The starting design is a 72-residue minibinder that lays its second strand alongside a strand of its target, a DNA/RNA non-specific endonuclease from Pseudomonadota.

Target: MGRFITQDPIGLSGGDNLYLYAPNPYEWVDPLGWCVNANVTRGPAGQPLRATATITENDIKKGGTATNASSRSWARSLGNPDDDAGHIIAKLLGGAGGKNGIFPQLPGINRGLFRDFEKDVAEYVLKKGPVDVDIKFVYGKSSTRPDQILYNVSQNGKRILFNIFDN

Starting design: SKEKNDRIYKVFEDSVRENFVKDGVNLGVTPKFEVTKDGKGFSFQLIYDPDVPLDLDLDEIFQKLIKKILAQ

Predicted complex (target, then binder):
Amino acid sequence: MGRFITQDPIGLSGGDNLYLYAPNPYEWVDPLGWCVNANVTRGPAGQPLRATATITENDIKKGGTATNASSRSWARSLGNPDDDAGHIIAKLLGGAGGKNGIFPQLPGINRGLFRDFEKDVAEYVLKKGPVDVDIKFVYGKSSTRPDQILYNVSQNGKRILFNIFDN
Amino acid sequence: SKEKNDRIYKVFEDSVRENFVKDGVNLGVTPKFEVTKDGKGFSFQLIYDPDVPLDLDLDEIFQKLIKKILAQ
């Protein structure tokens, strides 16, 4: 069944492990299906660069998983000592809280503005059906802590919500 | 700081006036801007009306806005 979702969208099957949907440790996978399926590309230190996913009503009903001590410690190793381990995809939207599902996040953003935006996304999904999210993480030179997060939400190819968060 | 927050808020207000407000025209976008109390972070949001075609260069607007905010 997985072979019919995509083959190799850029034709790299012959000699490159890019875009072979999970041949590389940089892509986030949930083999048990407990969390939303997200495609996360990563930099050399494991820091997220971009996350894409389709968020469904079922993802919101199931929810994701909480952060743990390991994921919080890892977030701080990438960012500041007082950073939160912020969910790349919200727990509310089905996102995992383990190391593969988090980034170092400014607490004031995580506990307020970002969370409020994620609630708006969830409300939209419940009222209007599944959405596609495309989250880009912007870094300074040699940094592993994002300076901004660019969060796009679309449905059927139309833009619905967009947010820039300073981190 | 309050002074930094005031400067950031003014940058946002100017950007909204320049790019997202036209007399009598529905641009199909509702902008929303918030800054954290300590001035360390911000959120700039656009809410789109999917029934109104958007005719704005958002990438250019955002790059200019981010640069101005970071200069504060």
């Amino acid at each position: 069944m997985g072979r019919f979702i995509t083959q190799d969208p850029i034709g790299l099957s012959g000699g490159d492990n890019l875009y072979l949907y999970a041949p590389n440790p940089y892509e986030w996978v949930d083999p048990l299906g407990w969390c939303v399926n997200a495609n996360v590309t990563r930099g050399p230190a494991g820091q997220p660069l971009r996350a894409t996913a389709t968020i469904t009503e079922n993802d919101i009903k199931k929810g994701g998983t909480a952060t743990n001590a390991s994921s919080r410690s890892w977030a701080r190793s990438l960012g500041n000592p007082d950073d939160d381990a912020g969910h790349i995809i919200a727990k509310l939207l089905g996102g995992a809280g383990g190391k593969n599902g988090i980034f170092p996040q400014l607490p004031g953003i995580n506990r307020g503005l970002f969370r409020d935006f994620e609630k708006d996304v969830a409300e939209y999904v419940l009222k209007k059906g599944p959405v596609d999210v495309d989250i880009k993480f912007v870094y300074g030179k040699s940094s592993t802590r994002p300076d901004q997060i660019l969060y796009n939400v679309s449905q059927n190819g139309k833009r619905i919500l967009f947010n820039i968060f300073d981190n | 700081s309050k002074e930094k927050n005031d400067r950031i808020y003014k940058v946002f207000e100017d950007s909204v006036r320049e790019n997202f407000v036209k007399d009598g025209v529905n641009l199909g976008v509702t902008p929303k801007f918030e800054v954290t109390k300590d001035g360390k972070g911000f959120s700039f949001q656009l809410i789109y009306d999917p029934d109104v075609p958007l005719d704005l260069d958002l990438d250019e607007i955002f790059q200019k806005l981010i640069k101005k905010i970071l200069a504060q």

Binder residues Phe42, Phe44, Leu46 and Tyr48 form backbone hydrogen bonds with target residues Asp166, Ile164, Phe162 and Ile160, respectively. The binder's second helix rests against the same stretch. All structures and outcomes here are predictions, with no experimental measurements behind them. Each mutant is built on the best design so far, called the template.

How should the phenylalanine 62 to aspartate mutant rank against the starting design? Above it, by prediction, and it becomes the template. This position in the second helix trades packing on the target's Phe162 and Ile164 for a salt bridge with its Arg159, suggesting that a polar partner suits that arginine.

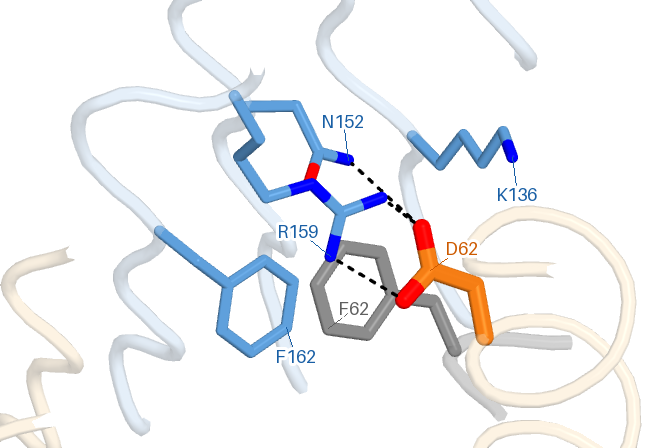
Phenylalanine 62 (gray) to aspartate (orange), with the old binder laid onto the new pose and target Lys136, Asn152, Arg159 and Phe162 in blue. The close-ups each come from a single predicted structure, whose polar contacts are dashed; only those that persist from model to model count as bonds in the text.

Does tyrosine 48 to tryptophan tend to improve or spoil binding? It tends to spoil predicted binding. The larger ring adds contact with target Leu161 and Phe162 but loses tyrosine's hydrogen bond to target Arg159, apparently a poor exchange.

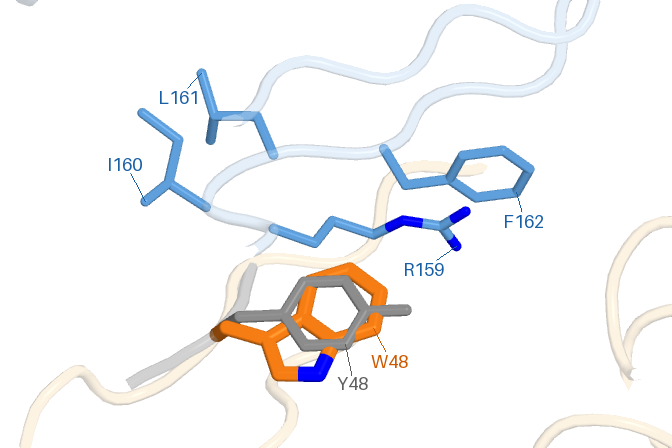
Tyrosine 48 to tryptophan, beside target Arg159, Ile160, Leu161 and Phe162.

Imagine instead tyrosine 48 to aspartate: how would affinity compare? It is predicted to be far lower than the template's. Asp48 forms a salt bridge with target Arg159, but the ring's packing and the backbone bond to target Ile160 vanish, and binder Asp62 loses its own bridge. Charge seems no substitute for the ring.

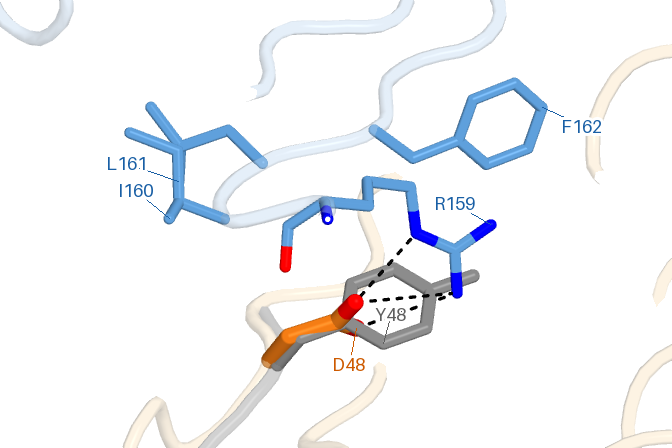
Tyrosine 48 to aspartate, with target Arg159 through Phe162.

Would one anticipate weaker binding from phenylalanine 42 to glutamine? Yes, much weaker binding is predicted. In the template, Phe42 pairs with and lies against target Asp166. The mutant cannot be placed reliably, so there are no new contacts to explain the loss.

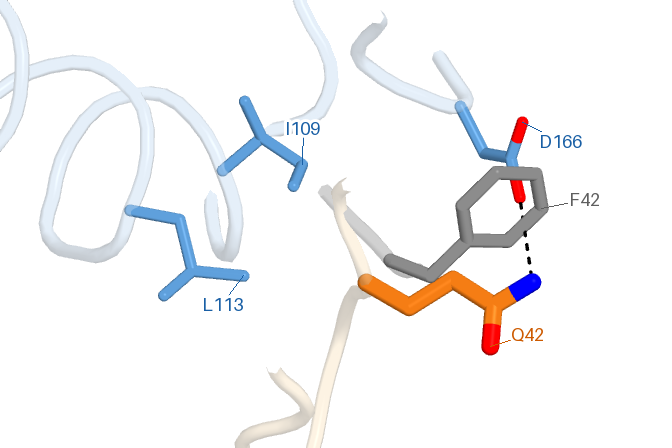
Phenylalanine 42 to glutamine, with target Ile109, Leu113 and Asp166.

Should phenylalanine 44 to serine go into affinity maturation? It is optional: predicted binding seems unaffected, and the template stays. Both residues bond through their backbone to target Asn163 and Ile164, which may be why the ring is dispensable.

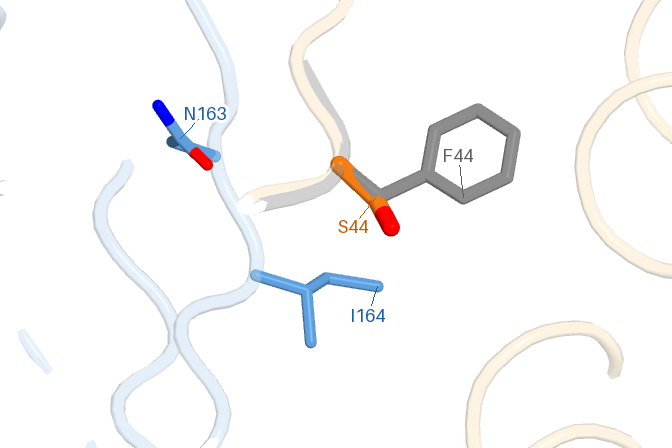
Phenylalanine 44 to serine, opposite target Asn163 and Ile164.

Plainly, does combining lysine 4 to arginine, phenylalanine 44 to proline and tyrosine 48 to phenylalanine help or harm? It harms predicted binding. Position 4, in the first helix, switches its salt bridge from target Asp147 to Asp166. Proline, lacking a backbone amide hydrogen, loses the bond to target Asn163, and Phe48 has no hydroxyl to offer target Arg159. The blame cannot be assigned to any one mutation.

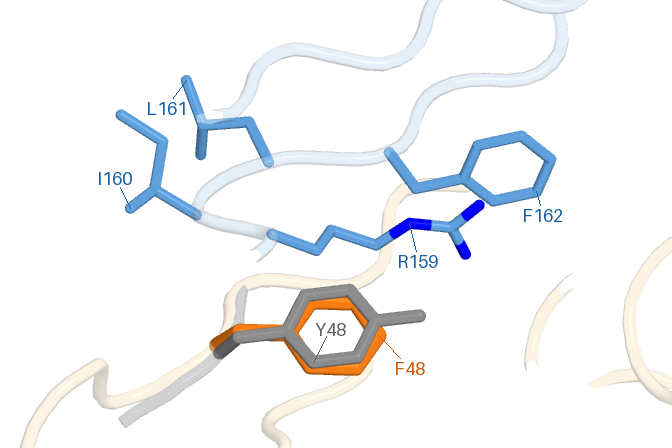
Tyrosine 48 to phenylalanine, with target Arg159 through Phe162.

Where should leucine 58 to serine rank? Level with the template in predicted binding, and it is not kept. The shorter helix side chain only grazes target Arg159, where leucine packed, and binder Tyr48 loses its hydrogen bond there. A new salt bridge from binder Asp59 to target Lys136 may compensate.

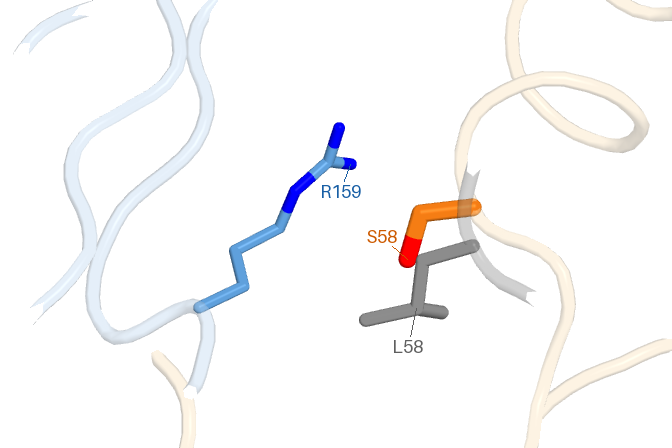
Leucine 58 to serine, near target Arg159.

Do asparagine 5 to arginine, glutamine 45 to glutamate and leucine 46 to isoleucine together improve or spoil binding? They seem to do neither in the prediction, and none is carried forward. Position 5, in the first helix, loses its hydrogen bond to target Asp166. Both strand positions keep their contacts, 45 with target Phe117 and Asn163 and 46 with target Phe162, although the glutamate sits near the like charge of target Asp120.

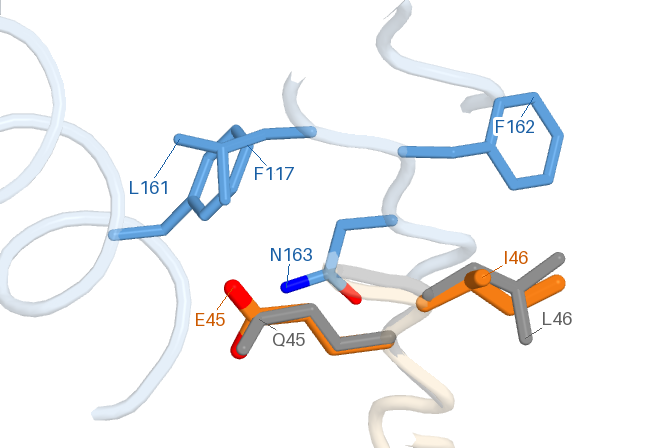
Glutamine 45 to glutamate and leucine 46 to isoleucine, with target Phe117, Leu161, Phe162 and Asn163.

Suppose the only difference is aspartate 62 to glutamine: how would affinity compare? Predicted affinity is roughly unchanged, and aspartate stays. Glutamine hydrogen-bonds to target Arg159 and touches target Phe162, while binder Asp59 takes over the salt bridge. Position 62 apparently need not supply the charge itself.

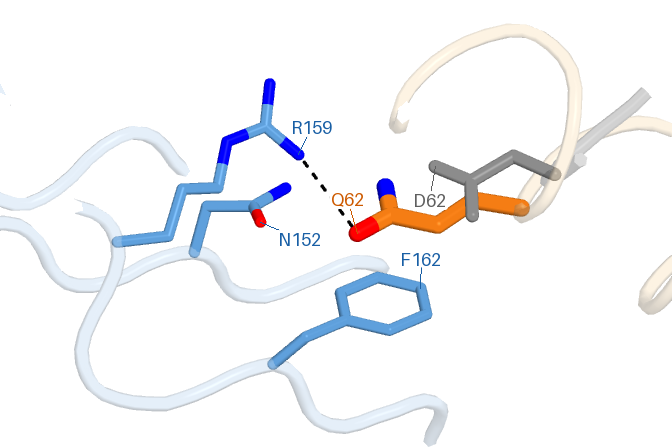
Aspartate 62 to glutamine, with the old binder laid onto the new pose beside target Asn152, Arg159 and Phe162.

Would one expect lysine 40 to aspartate to weaken binding? Yes, the prediction is far weaker. This loop lysine only brushes target Leu106 and Asp166, and the mutant has no dependable placement. Repulsion from Asp166 is plausible, but the contacts do not establish it.

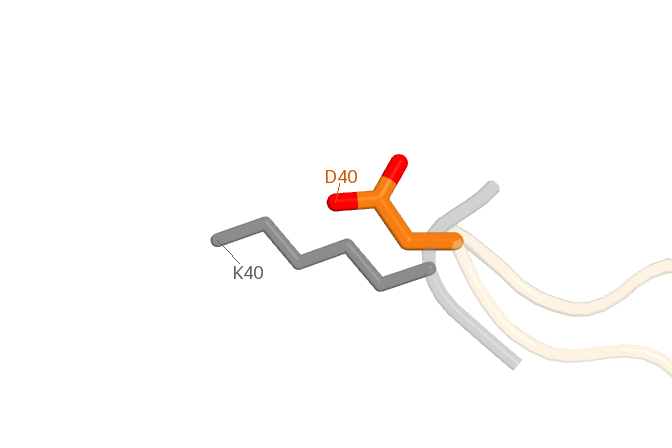
Lysine 40 to aspartate, with no target residue close enough to draw.

Does phenylalanine 44 to isoleucine belong in affinity maturation? Yes, it seems to boost predicted binding, and this mutant becomes the template. The backbone bond to target Ile164 persists, the one to Asn163 goes, and binder Asp59 gains a salt bridge with target Arg159. Isoleucine's branched side chain favors strands, which may matter more than any direct contact.

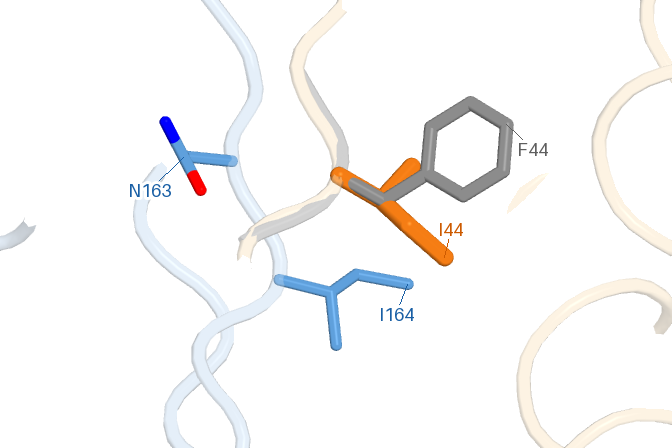
Phenylalanine 44 to isoleucine, opposite target Asn163 and Ile164.

Does phenylalanine 42 to threonine help or harm? It greatly harms predicted binding. Threonine keeps the backbone pairing with target Asp166 but not the packing. The binder shifts, losing its Ser43 hydrogen bond and Asp59 salt bridge, so the ring may steady this template.

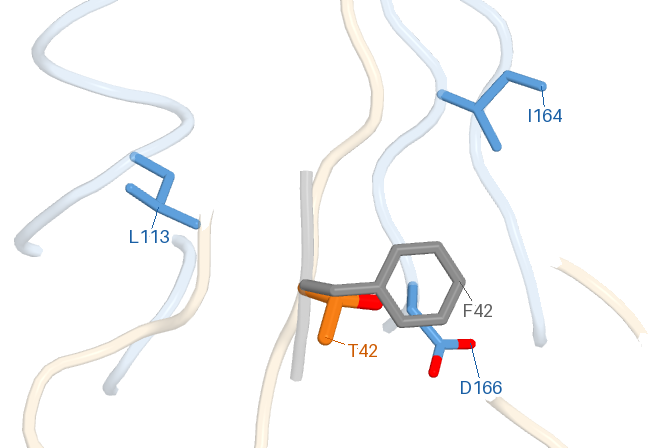
Phenylalanine 42 to threonine, with target Leu113, Ile164 and Asp166.

How should tyrosine 48 to glutamate rank? Far below the template, by prediction. No trustworthy bound arrangement emerges to compare with tyrosine's hold on target Arg159 and Ile160. As with aspartate, an acid seems unable to replace the ring.

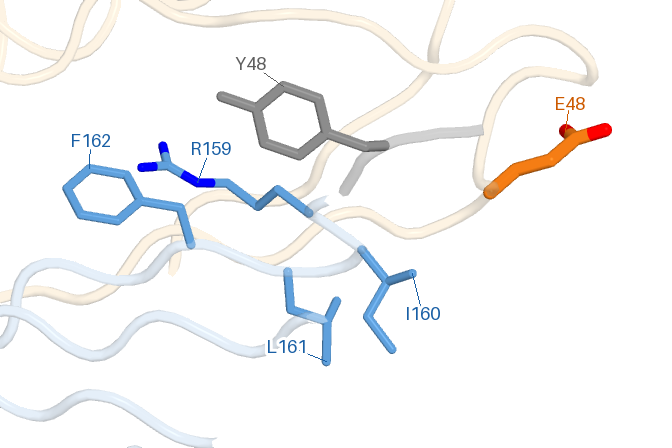
Tyrosine 48 to glutamate, with the mutant laid onto the template's pose beside target Arg159 through Phe162.

Is isoleucine 44 to asparagine likely to improve or spoil binding? It is predicted to spoil it badly. Asparagine keeps the backbone bond to target Ile164 and restores one to Asn163, but binder Ser43 loses its packing on target Leu113 and its hydrogen bond to Asn163. Since serine is tolerated at 44, this disturbance is a likelier cause than polarity alone.

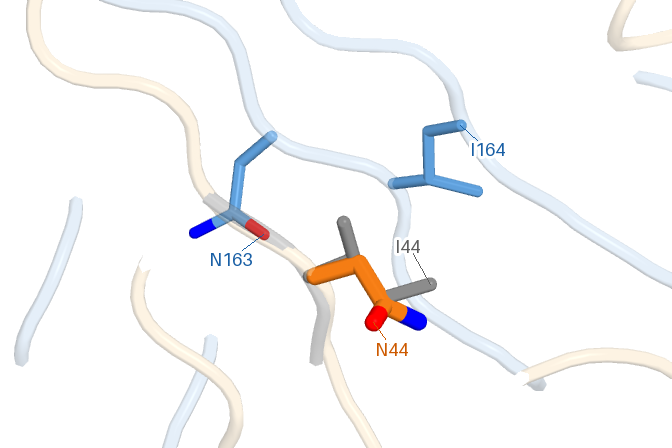
Isoleucine 44 to asparagine, opposite target Asn163 and Ile164.

Picture the template with valine 52 to proline: what happens to affinity? Predicted affinity falls sharply. The loop valine has no lasting target contact, whereas proline meets target Lys158. The binder shifts, however, and its Phe42 loses the pairing with target Asp166 while its Ile44 pairs with target Phe162. A stiffer loop may pull the strand out of register.

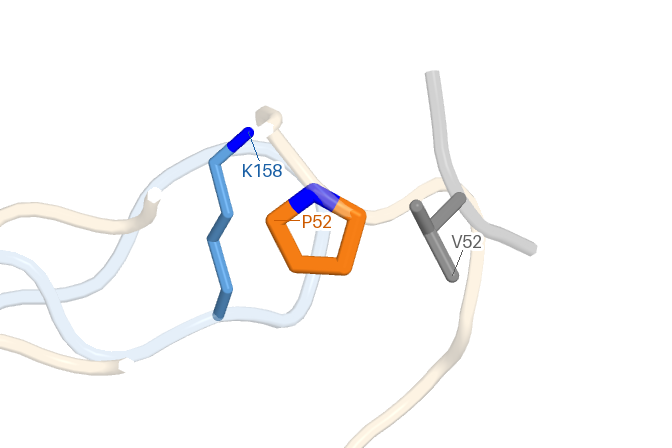
Valine 52 to proline, with the old binder laid onto the new pose near target Lys158.

Would one anticipate poorer binding from isoleucine 69 to phenylalanine? Yes, far poorer binding is predicted. The helix isoleucine just reaches target Ile164, phenylalanine finds no regular partner, and binder Asp59 loses its salt bridge. These small changes do not readily explain so large a drop.

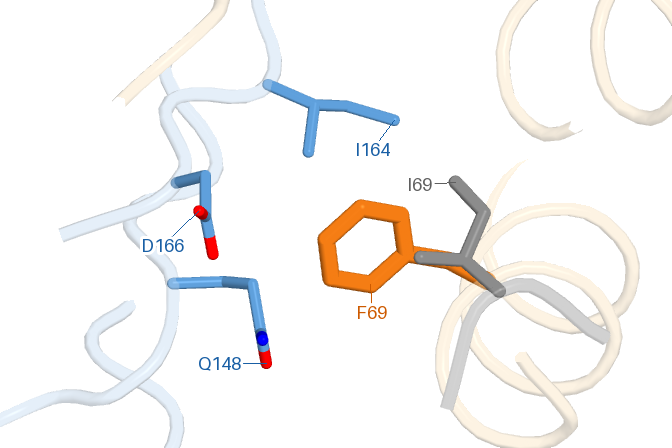
Isoleucine 69 to phenylalanine, with target Gln148, Ile164 and Asp166.

Should lysine 4 to arginine, phenylalanine 42 to threonine and isoleucine 44 to asparagine enter affinity maturation together? Yes, they raise predicted binding, and all three join the template. Arg4 forms a salt bridge with target Asp166, whereas Lys4 in the preceding template has no stable target partner. Thr42 keeps only the backbone pairing with Asp166, and Asn44 adds a bond to target Asn163, plus packing and another hydrogen bond at Ile164. The mutations at 42 and 44 are each very damaging alone, so the gain belongs to the combination.

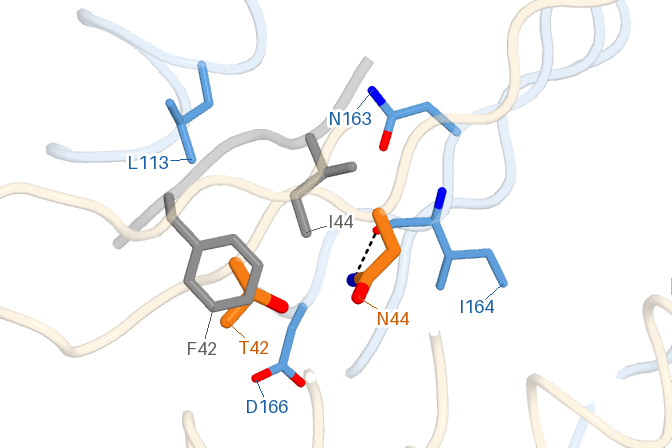
Phenylalanine 42 to threonine and isoleucine 44 to asparagine, with target Leu113, Asn163, Ile164 and Asp166.

Put simply, does isoleucine 66 to alanine help or harm? It helps predicted binding and is kept. Alanine gives up target Ile164, still touches Leu150 and gains a backbone hydrogen bond to Gln148. Binder Leu70 now meets target Asp147, and binder Asp59 regains its bridge to Arg159. The smaller side chain may let the second helix settle closer.

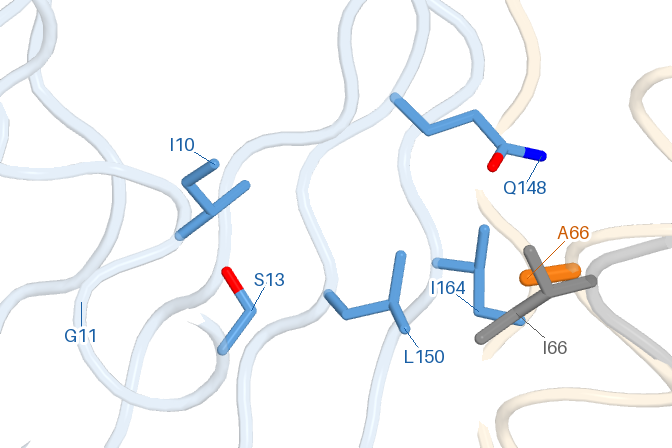
Isoleucine 66 to alanine, with target residues including Gln148, Leu150 and Ile164.

This mutant is the best design overall, with a confidently modelled interface and predicted binding far better than the start's. It carries Arg4, Thr42, Asn44, Asp62 and Ala66.

Final design: SKERNDRIYKVFEDSVRENFVKDGVNLGVTPKFEVTKDGKGTSNQLIYDPDVPLDLDLDEIDQKLAKKILAQ

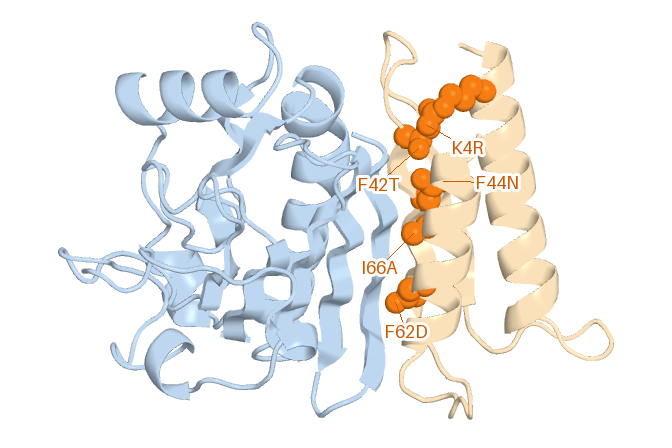
The final complex, with the target pale blue, the binder pale orange and side chains that differ from the start as orange spheres.

The predictions favor a binder whose positions 42, 44, 46 and 48 pair in register with the target strand from Asp166 to Ile160, while its Ser43, Gln45 and Ile47 cover target Leu113, Phe117 and Leu161. In the binder, they favor tyrosine at 48 and accept leucine or isoleucine at 46. Positions 42 and 44 are best chosen together: phenylalanine with isoleucine or, better, threonine with asparagine alongside Arg4. In the second helix, they favor an acidic or polar residue at 62 facing target Arg159, and a small one at 66. They disfavor acids at 40 or 48, tryptophan at 48, proline at 52, phenylalanine at 69, and removing the ring at 42 or introducing asparagine at 44 in isolation.